# A nanobody against a Nostocaceae DUF4351 protein

A lone cysteine sat on a helix at the heart of this site on the target, a DUF4351 domain-containing protein from Nostocaceae. Every structure and outcome here came from computational prediction, and none was measured in an assay.

Target sequence: MKEEGREQGQIGEAINLTIRLLTRKFGDIGEEKRSLICGLLLSVVQDLSEALLDFNNVHDLQVWLNNVKS

Starting nanobody, numbered sequentially along the chain: QVQLQESGGGLVQAGGSLRLSCAASGTISNIQMMGWYRQAPGKERELVASITSNGRINYADSVKGRFTISRDNAKNTVYLQMNSLKPEDTAVYYCAVVIRDGYDYYRVYFYWGQGTQVTVSS

That cysteine, Cys38, lay against binder Gln32 and Met33 from CDR1 and Val98 and Val108 from CDR3. CDR2 followed the same helix around target Ser35 and Gly39, while binder Phe110 and Trp112 met target Ile11 nearer the N-terminus. Each variant was made from, and compared with, the best design so far, called the template.

## CDR3 aromatics and the surrounding loops

The Tyr105Trp change severely compromised predicted affinity. In CDR3, Tyr105 had rested against target Arg34, but with tryptophan the binder could not be placed reliably. The larger indole may not have fitted where the phenol ring lay along the arginine.

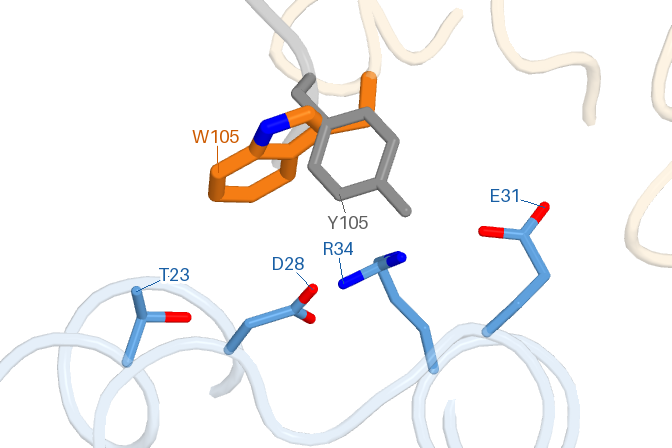
Tyr105Trp laid onto the template's pose near target Thr23, Asp28, Glu31 and Arg34, with the old side chain gray, the new one orange and target residues blue. Throughout, dashed lines are the polar contacts of just the one model drawn; the text counts only contacts that most of the models share.

With Ser53Glu + Phe110Trp, modelled recognition deteriorated sharply. Ser53 in CDR2 had hydrogen-bonded to target Ser35, and Phe110 had covered target Ile11, Gly12 and Ile15. No dependable complex emerged, and either larger side chain could have crowded a close contact.

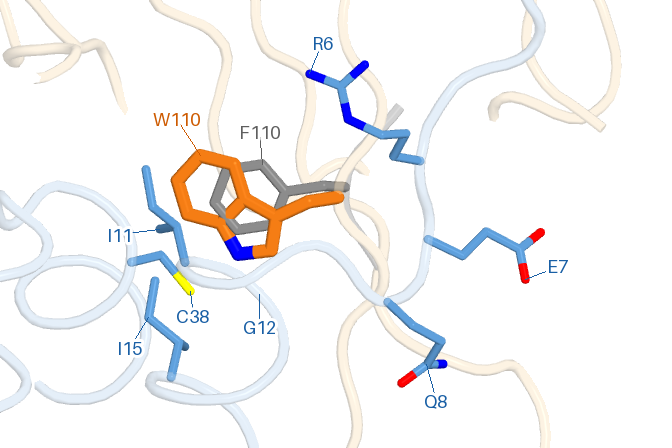
Phe110Trp beside target Gln8, Ile11, Gly12 and Ile15.

Met33Lys + Tyr106Asn rendered the binder far less potent in the prediction. Met33 had touched target Cys38, and Tyr106 had lain against target Thr23 and Asp28. The new pose was uncertain, but a charge beside the cysteine and the loss of an aromatic surface were both plausible costs.

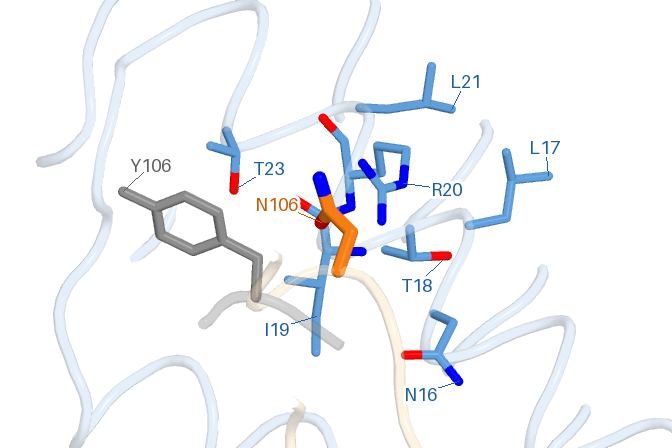
Tyr106Asn laid onto the template's pose near target Ile19, Arg20 and Thr23.

When Tyr109Glu was tried, computed binding rose. Tyr109 in CDR3 had leaned on target Gln8, whereas the glutamate formed a salt bridge with target Arg6, and binder Arg107 gained contact with target Asn16. Pairing the arginine with an acid probably offered more than the ring had. This variant became the template.

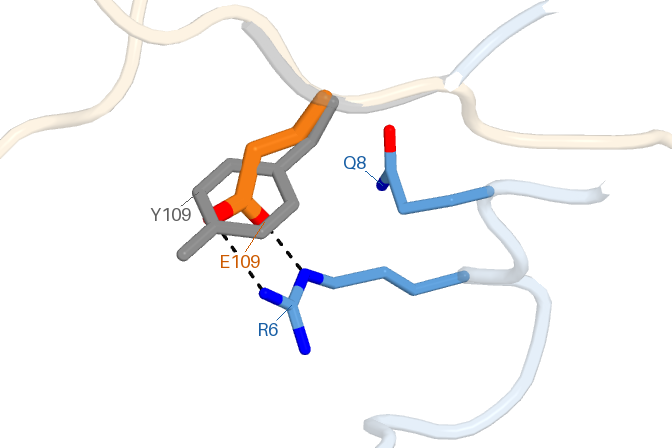
Tyr109Glu with target Arg6 and Gln8.

## CDR1 and CDR2 along the cysteine helix

Under Gln32Glu + Tyr111Asp, predicted binding was much worse. Gln32 had hydrogen-bonded to target Glu31, and Tyr111 in CDR3 had rested on target Arg6. The variant found no convincing orientation. Repulsion from Glu31 may have contributed, as may removal of the ring beside Arg6.

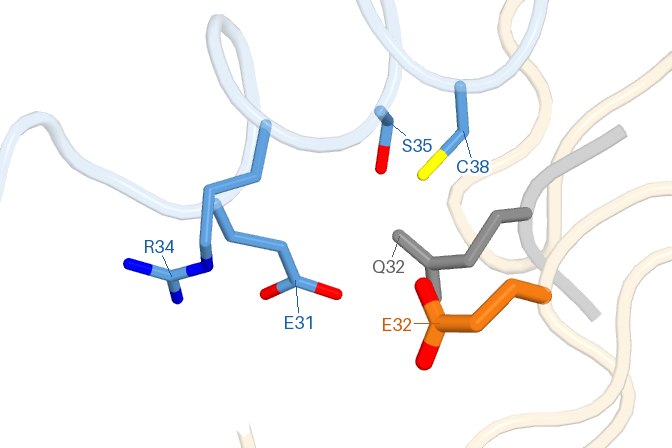
Gln32Glu among target Glu31, Arg34, Ser35 and Cys38.

In the Gln32Arg + Tyr106Glu variant, modelled binding was greatly diminished. Arg32 made a salt bridge with target Glu31 but approached the like charge of target Arg34, and binder Arg100 lost its own bridge to Glu31. Glu106 kept target Thr23 but left Asp28. Hydrogen bonds from the binder's Ser53 backbone to target Ser35 and from Tyr105 to target Arg34 also went, so the new ion pair seemingly came at a high price.

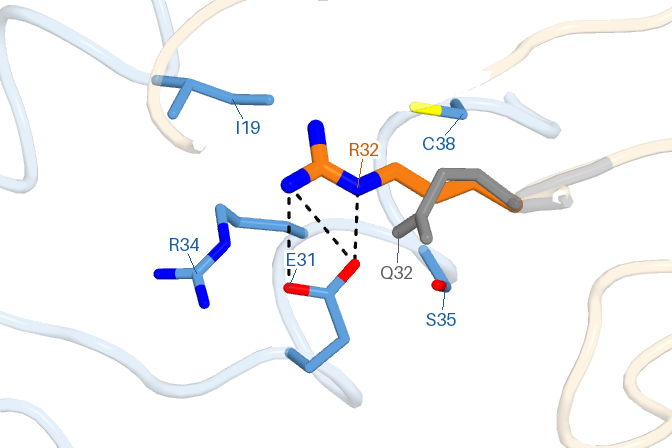
Gln32Arg with target Ile19, Glu31, Arg34, Ser35 and Cys38.

The Gln32Asp + Met33Val changes badly compromised predicted affinity. Both original residues had touched target Cys38, and the variant had no trustworthy placement. Aspartate may have been repelled by target Glu31, while the short, branched valine may have lacked methionine's reach.

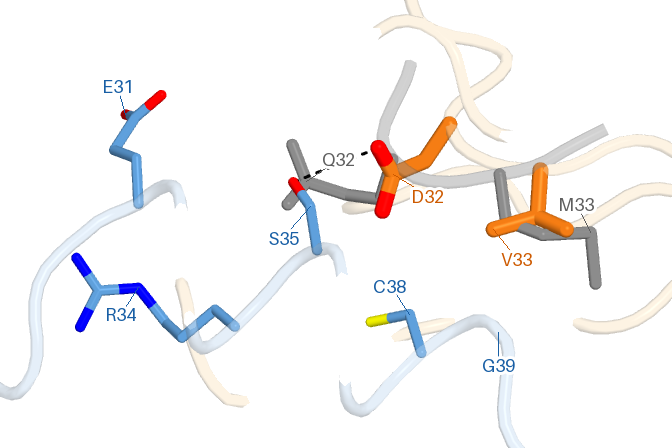
Gln32Asp + Met33Val facing target Glu31, Ser35, Cys38 and Gly39.

Once Gln32Leu + Thr52Val was made, computed recognition improved. Leu32 gave up the hydrogen bond to target Glu31 but lay against Glu31, Ser35 and Cys38, keeping its backbone bond to Ser35. Val52 retained threonine's contact with target Ser35 and added Leu36, while binder Asp101 gained a salt bridge to target Arg6. Nonpolar packing seemed to suit this helix face, although neither change could be credited alone. Both joined Glu109 in the template.

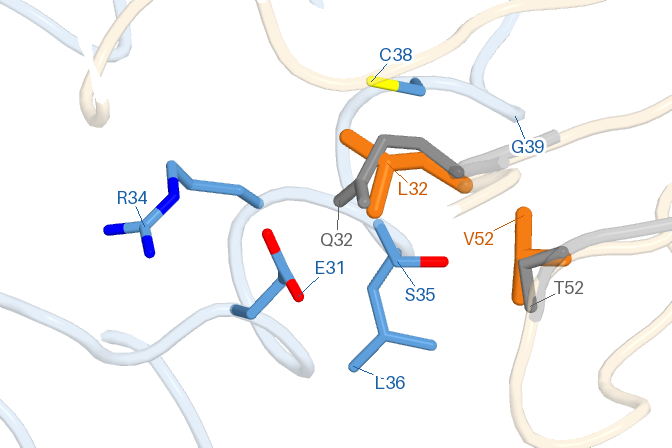
Gln32Leu + Thr52Val along target Glu31, Ser35, Leu36 and Cys38.

Leu32Lys + Arg56Ile left the binder with much lower predicted potency. Lys32 traded leucine's packing along the helix for a salt bridge to target Glu31. In CDR2, Ile56 still touched target Leu36 but could not replace arginine's hydrogen bond to the backbone of target Leu65. The backbone bond from binder Ser53 to target Ser35 disappeared too, as it had in the Arg32 variant.

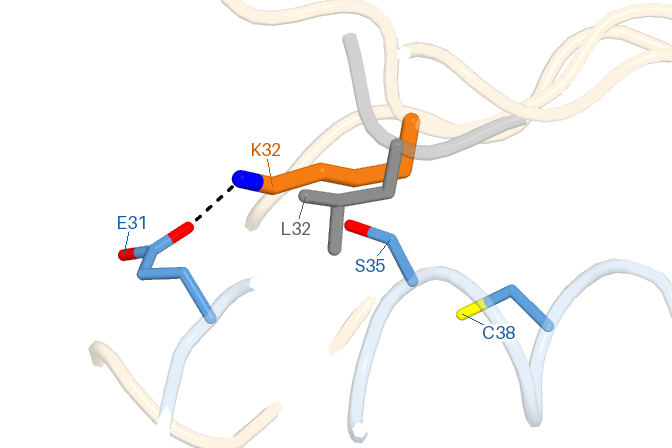
Leu32Lys near target Glu31, Ser35 and Cys38.

When Val52Thr + Asp101Glu was tried, modelled binding dropped. Restoring threonine removed the contact with target Leu36, and Glu101 in CDR3 only grazed target Arg6, where aspartate had formed a salt bridge. Binder Tyr105 also lost its hydrogen bond to target Arg34. Either conservative change could have been responsible.

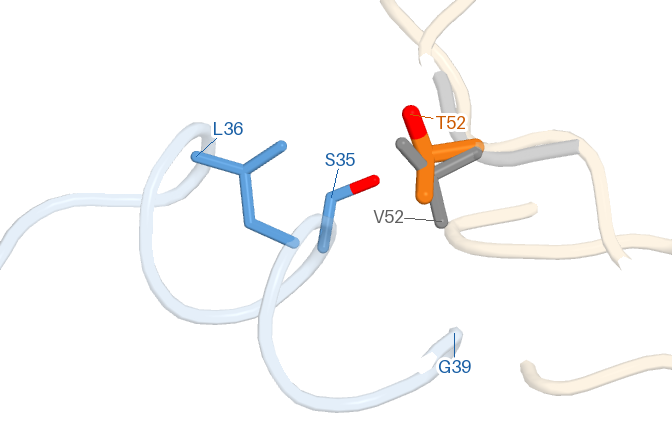
Val52Thr beside target Ser35, Leu36 and Gly39.

Under Met33Phe, predicted binding was far worse. The ring kept methionine's contact with target Cys38 and added Gly39, but binder Leu32 came off Cys38, and framework Tyr37 and Leu47 parted from target Ile11 and Leu41, respectively. A rigid ring this central probably wedged the surfaces apart.

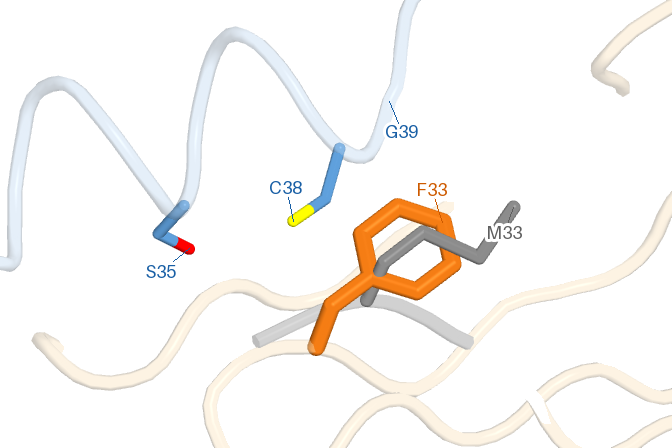
Met33Phe against target Ser35, Cys38 and Gly39.

## CDR3 and the target's N-terminal region

In the Ser50Lys + Phe110Leu variant, computed binding was heavily diminished. Ser50 in CDR2 had hydrogen-bonded to the backbone of target Gly39, an approach probably too close for lysine. Leucine, in turn, may have covered less of target Gln8, Ile11, Gly12 and Ile15 than Phe110 had. The pose was too uncertain to check either idea.

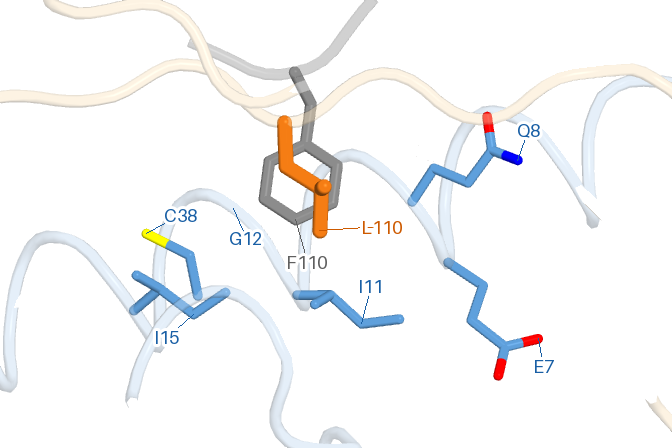
Phe110Leu with target Gln8, Ile11, Gly12 and Ile15.

The Tyr111His change essentially spared predicted affinity. Tyrosine had touched target Gly5 and Arg6, and histidine kept only Arg6, suggesting that a smaller ring sufficed at this edge. The template retained tyrosine.

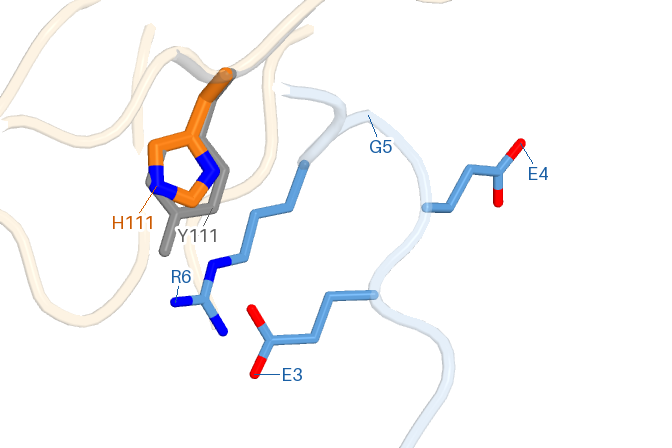
Tyr111His beside target Glu3, Glu4, Gly5 and Arg6.

With Glu109Asp, modelled recognition continued about unaltered. The shorter acid stayed against target Arg6 without the salt bridge and hydrogen-bonded to target Gln8, which lost its packing with binder Phe110. These gains and losses apparently balanced, and Glu109 stayed in the template.

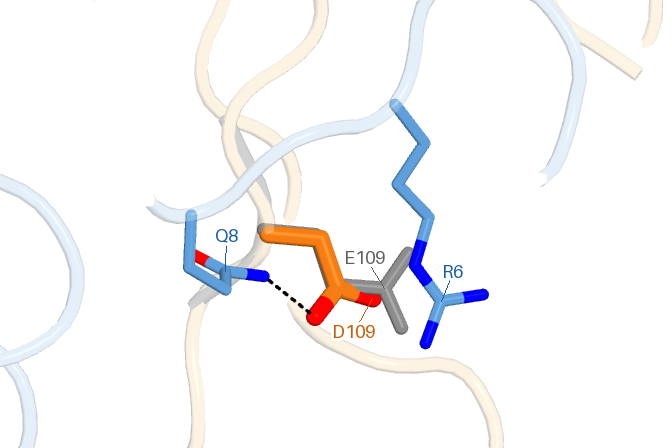
Glu109Asp with target Arg6 and Gln8.

Arg107Tyr + Val108Leu rendered the binder less potent in the model. Both positions kept their contacts, with Tyr107 adding target Gln8 and Leu108 adding target Ile19. However, binder Leu32 left target Cys38, Phe110 left target Ile11, and Asp101 lost its bridge to target Arg6. The local gains may have come by displacing better-placed residues.

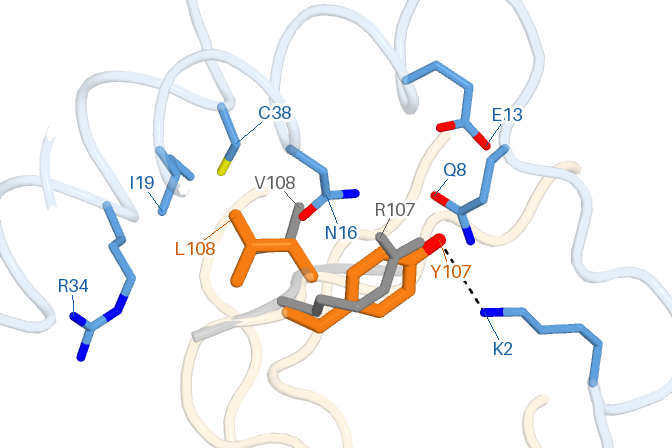
Arg107Tyr + Val108Leu among target Gln8, Asn16, Ile19 and Cys38.

## The helical faces around target Ser35 and Gly12

When Val52Gln was tried, predicted binding dropped steeply. Glutamine kept valine's contacts with target Ser35 and Leu36 and also reached Gly39, so the contacts did not explain the result. Burying an amide without a hydrogen-bond partner was one possible cost.

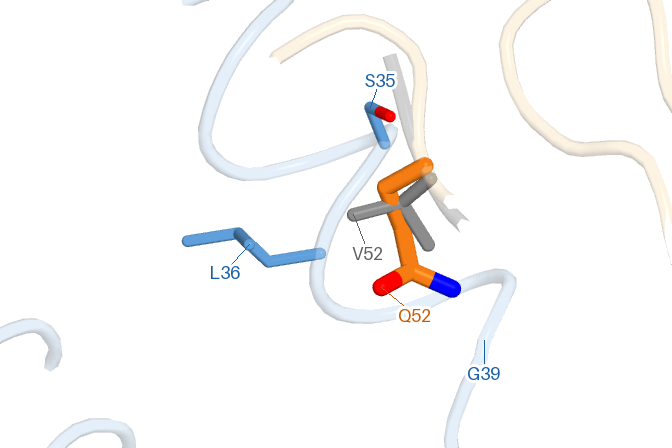
Val52Gln facing target Ser35, Leu36 and Gly39.

Under Leu32Lys + Phe110Val, computed binding was much worse. Lys32 paired with target Glu31 but sat near target Arg34, and binder Ser53 again lost its backbone bond to target Ser35. Val110 preserved the backbone hydrogen bonds to target Glu7 and Gln8 but none of phenylalanine's packing, presumably being too short to cover the surface around target Gly12.

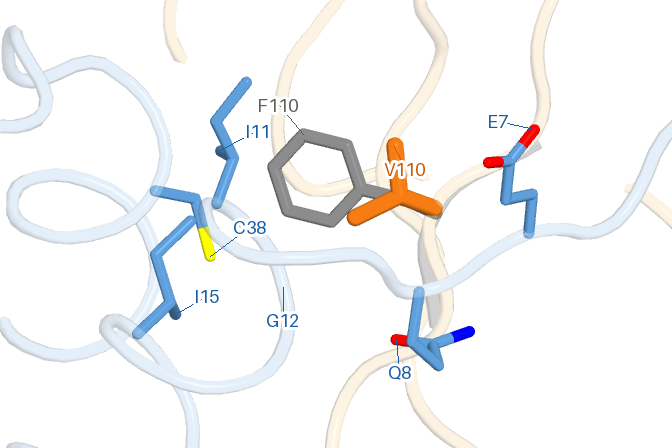
Phe110Val near target Glu7, Gln8, Ile11, Gly12 and Ile15.

In the Asn30Ala + Met33Phe variant, modelled binding was strongly diminished. Position 30 in CDR1 only brushed target Glu31 with either side chain. Phe33 again reached target Gly39, while binder Ser50 lost its hold on that glycine and Tyr37 left target Ile11. Given its effect alone, phenylalanine was the likelier cause.

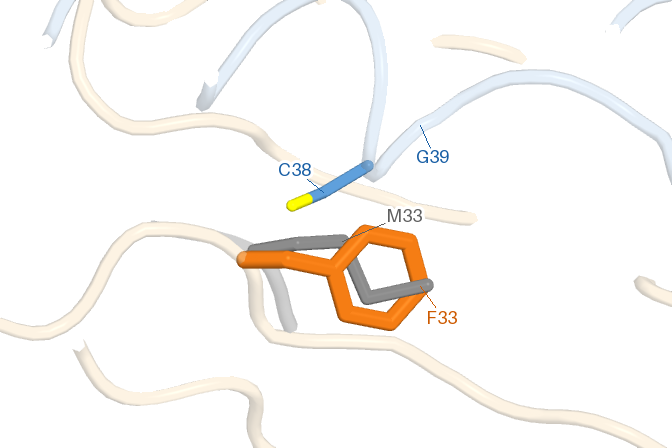
Met33Phe beside target Cys38 and Gly39.

The Leu32Ile change compromised predicted affinity. Isoleucine kept leucine's contacts with target Glu31 and Ser35 but missed Cys38, and binder Asp101 lost its bridge to target Arg6. With size and hydrophobicity so similar, the position of the branch probably mattered.

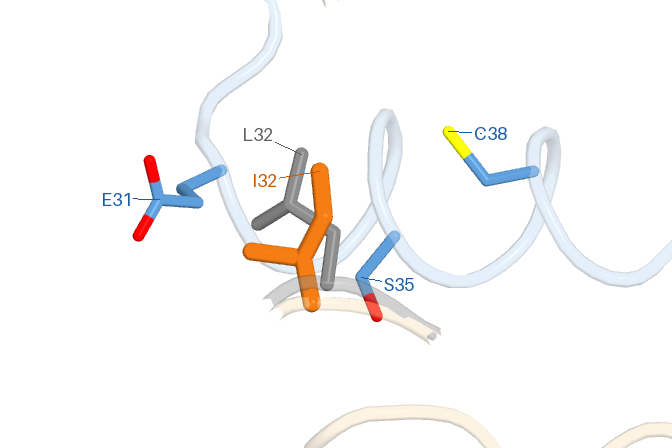
Leu32Ile with target Glu31, Ser35 and Cys38.

## The whole interface

The best design carried Gln32Leu + Thr52Val + Tyr109Glu. Its interface was modelled with confidence, and its predicted binding was far better than that of the starting nanobody.

Final sequence: QVQLQESGGGLVQAGGSLRLSCAASGTISNILMMGWYRQAPGKERELVASIVSNGRINYADSVKGRFTISRDNAKNTVYLQMNSLKPEDTAVYYCAVVIRDGYDYYRVEFYWGQGTQVTVSS

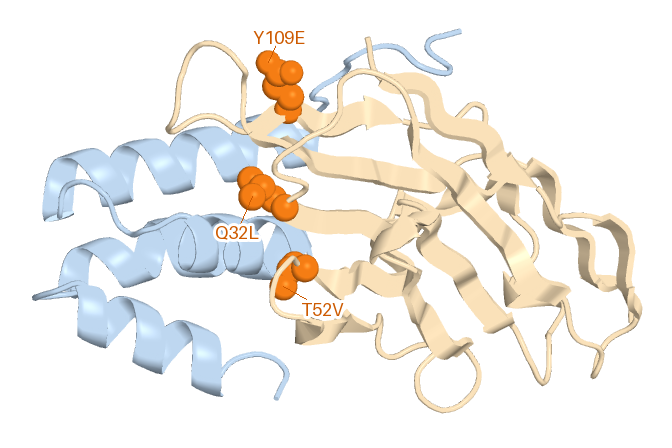
The final complex, with the target pale blue, the binder pale orange and the side chains that differ from the start as orange spheres.

Along the helix bearing target Ser35, Leu36 and Cys38, the predictions favored closely fitted nonpolar binder residues: leucine at 32, flexible methionine at 33 and valine at 52, alongside small hydrogen-bonding serines at 50 and 53. In CDR3 they favored Tyr105 against target Arg34 and an acid of either length at 109 near target Arg6, with tyrosine or histidine acceptable at 111. Binder Phe110 over target Ile11, Gly12 and Ile15 also looked worth keeping, as did Asp101 and Tyr106, though these and the serines were only changed in pairs.

The predictions disfavored extra bulk at binder positions 33 and 105, glutamine at 52, isoleucine at 32, and every variant with a charge at 32, between target Glu31 and Arg34. Above all, they favored keeping the fit around target Cys38 and Ile11 over adding contacts that disturbed it.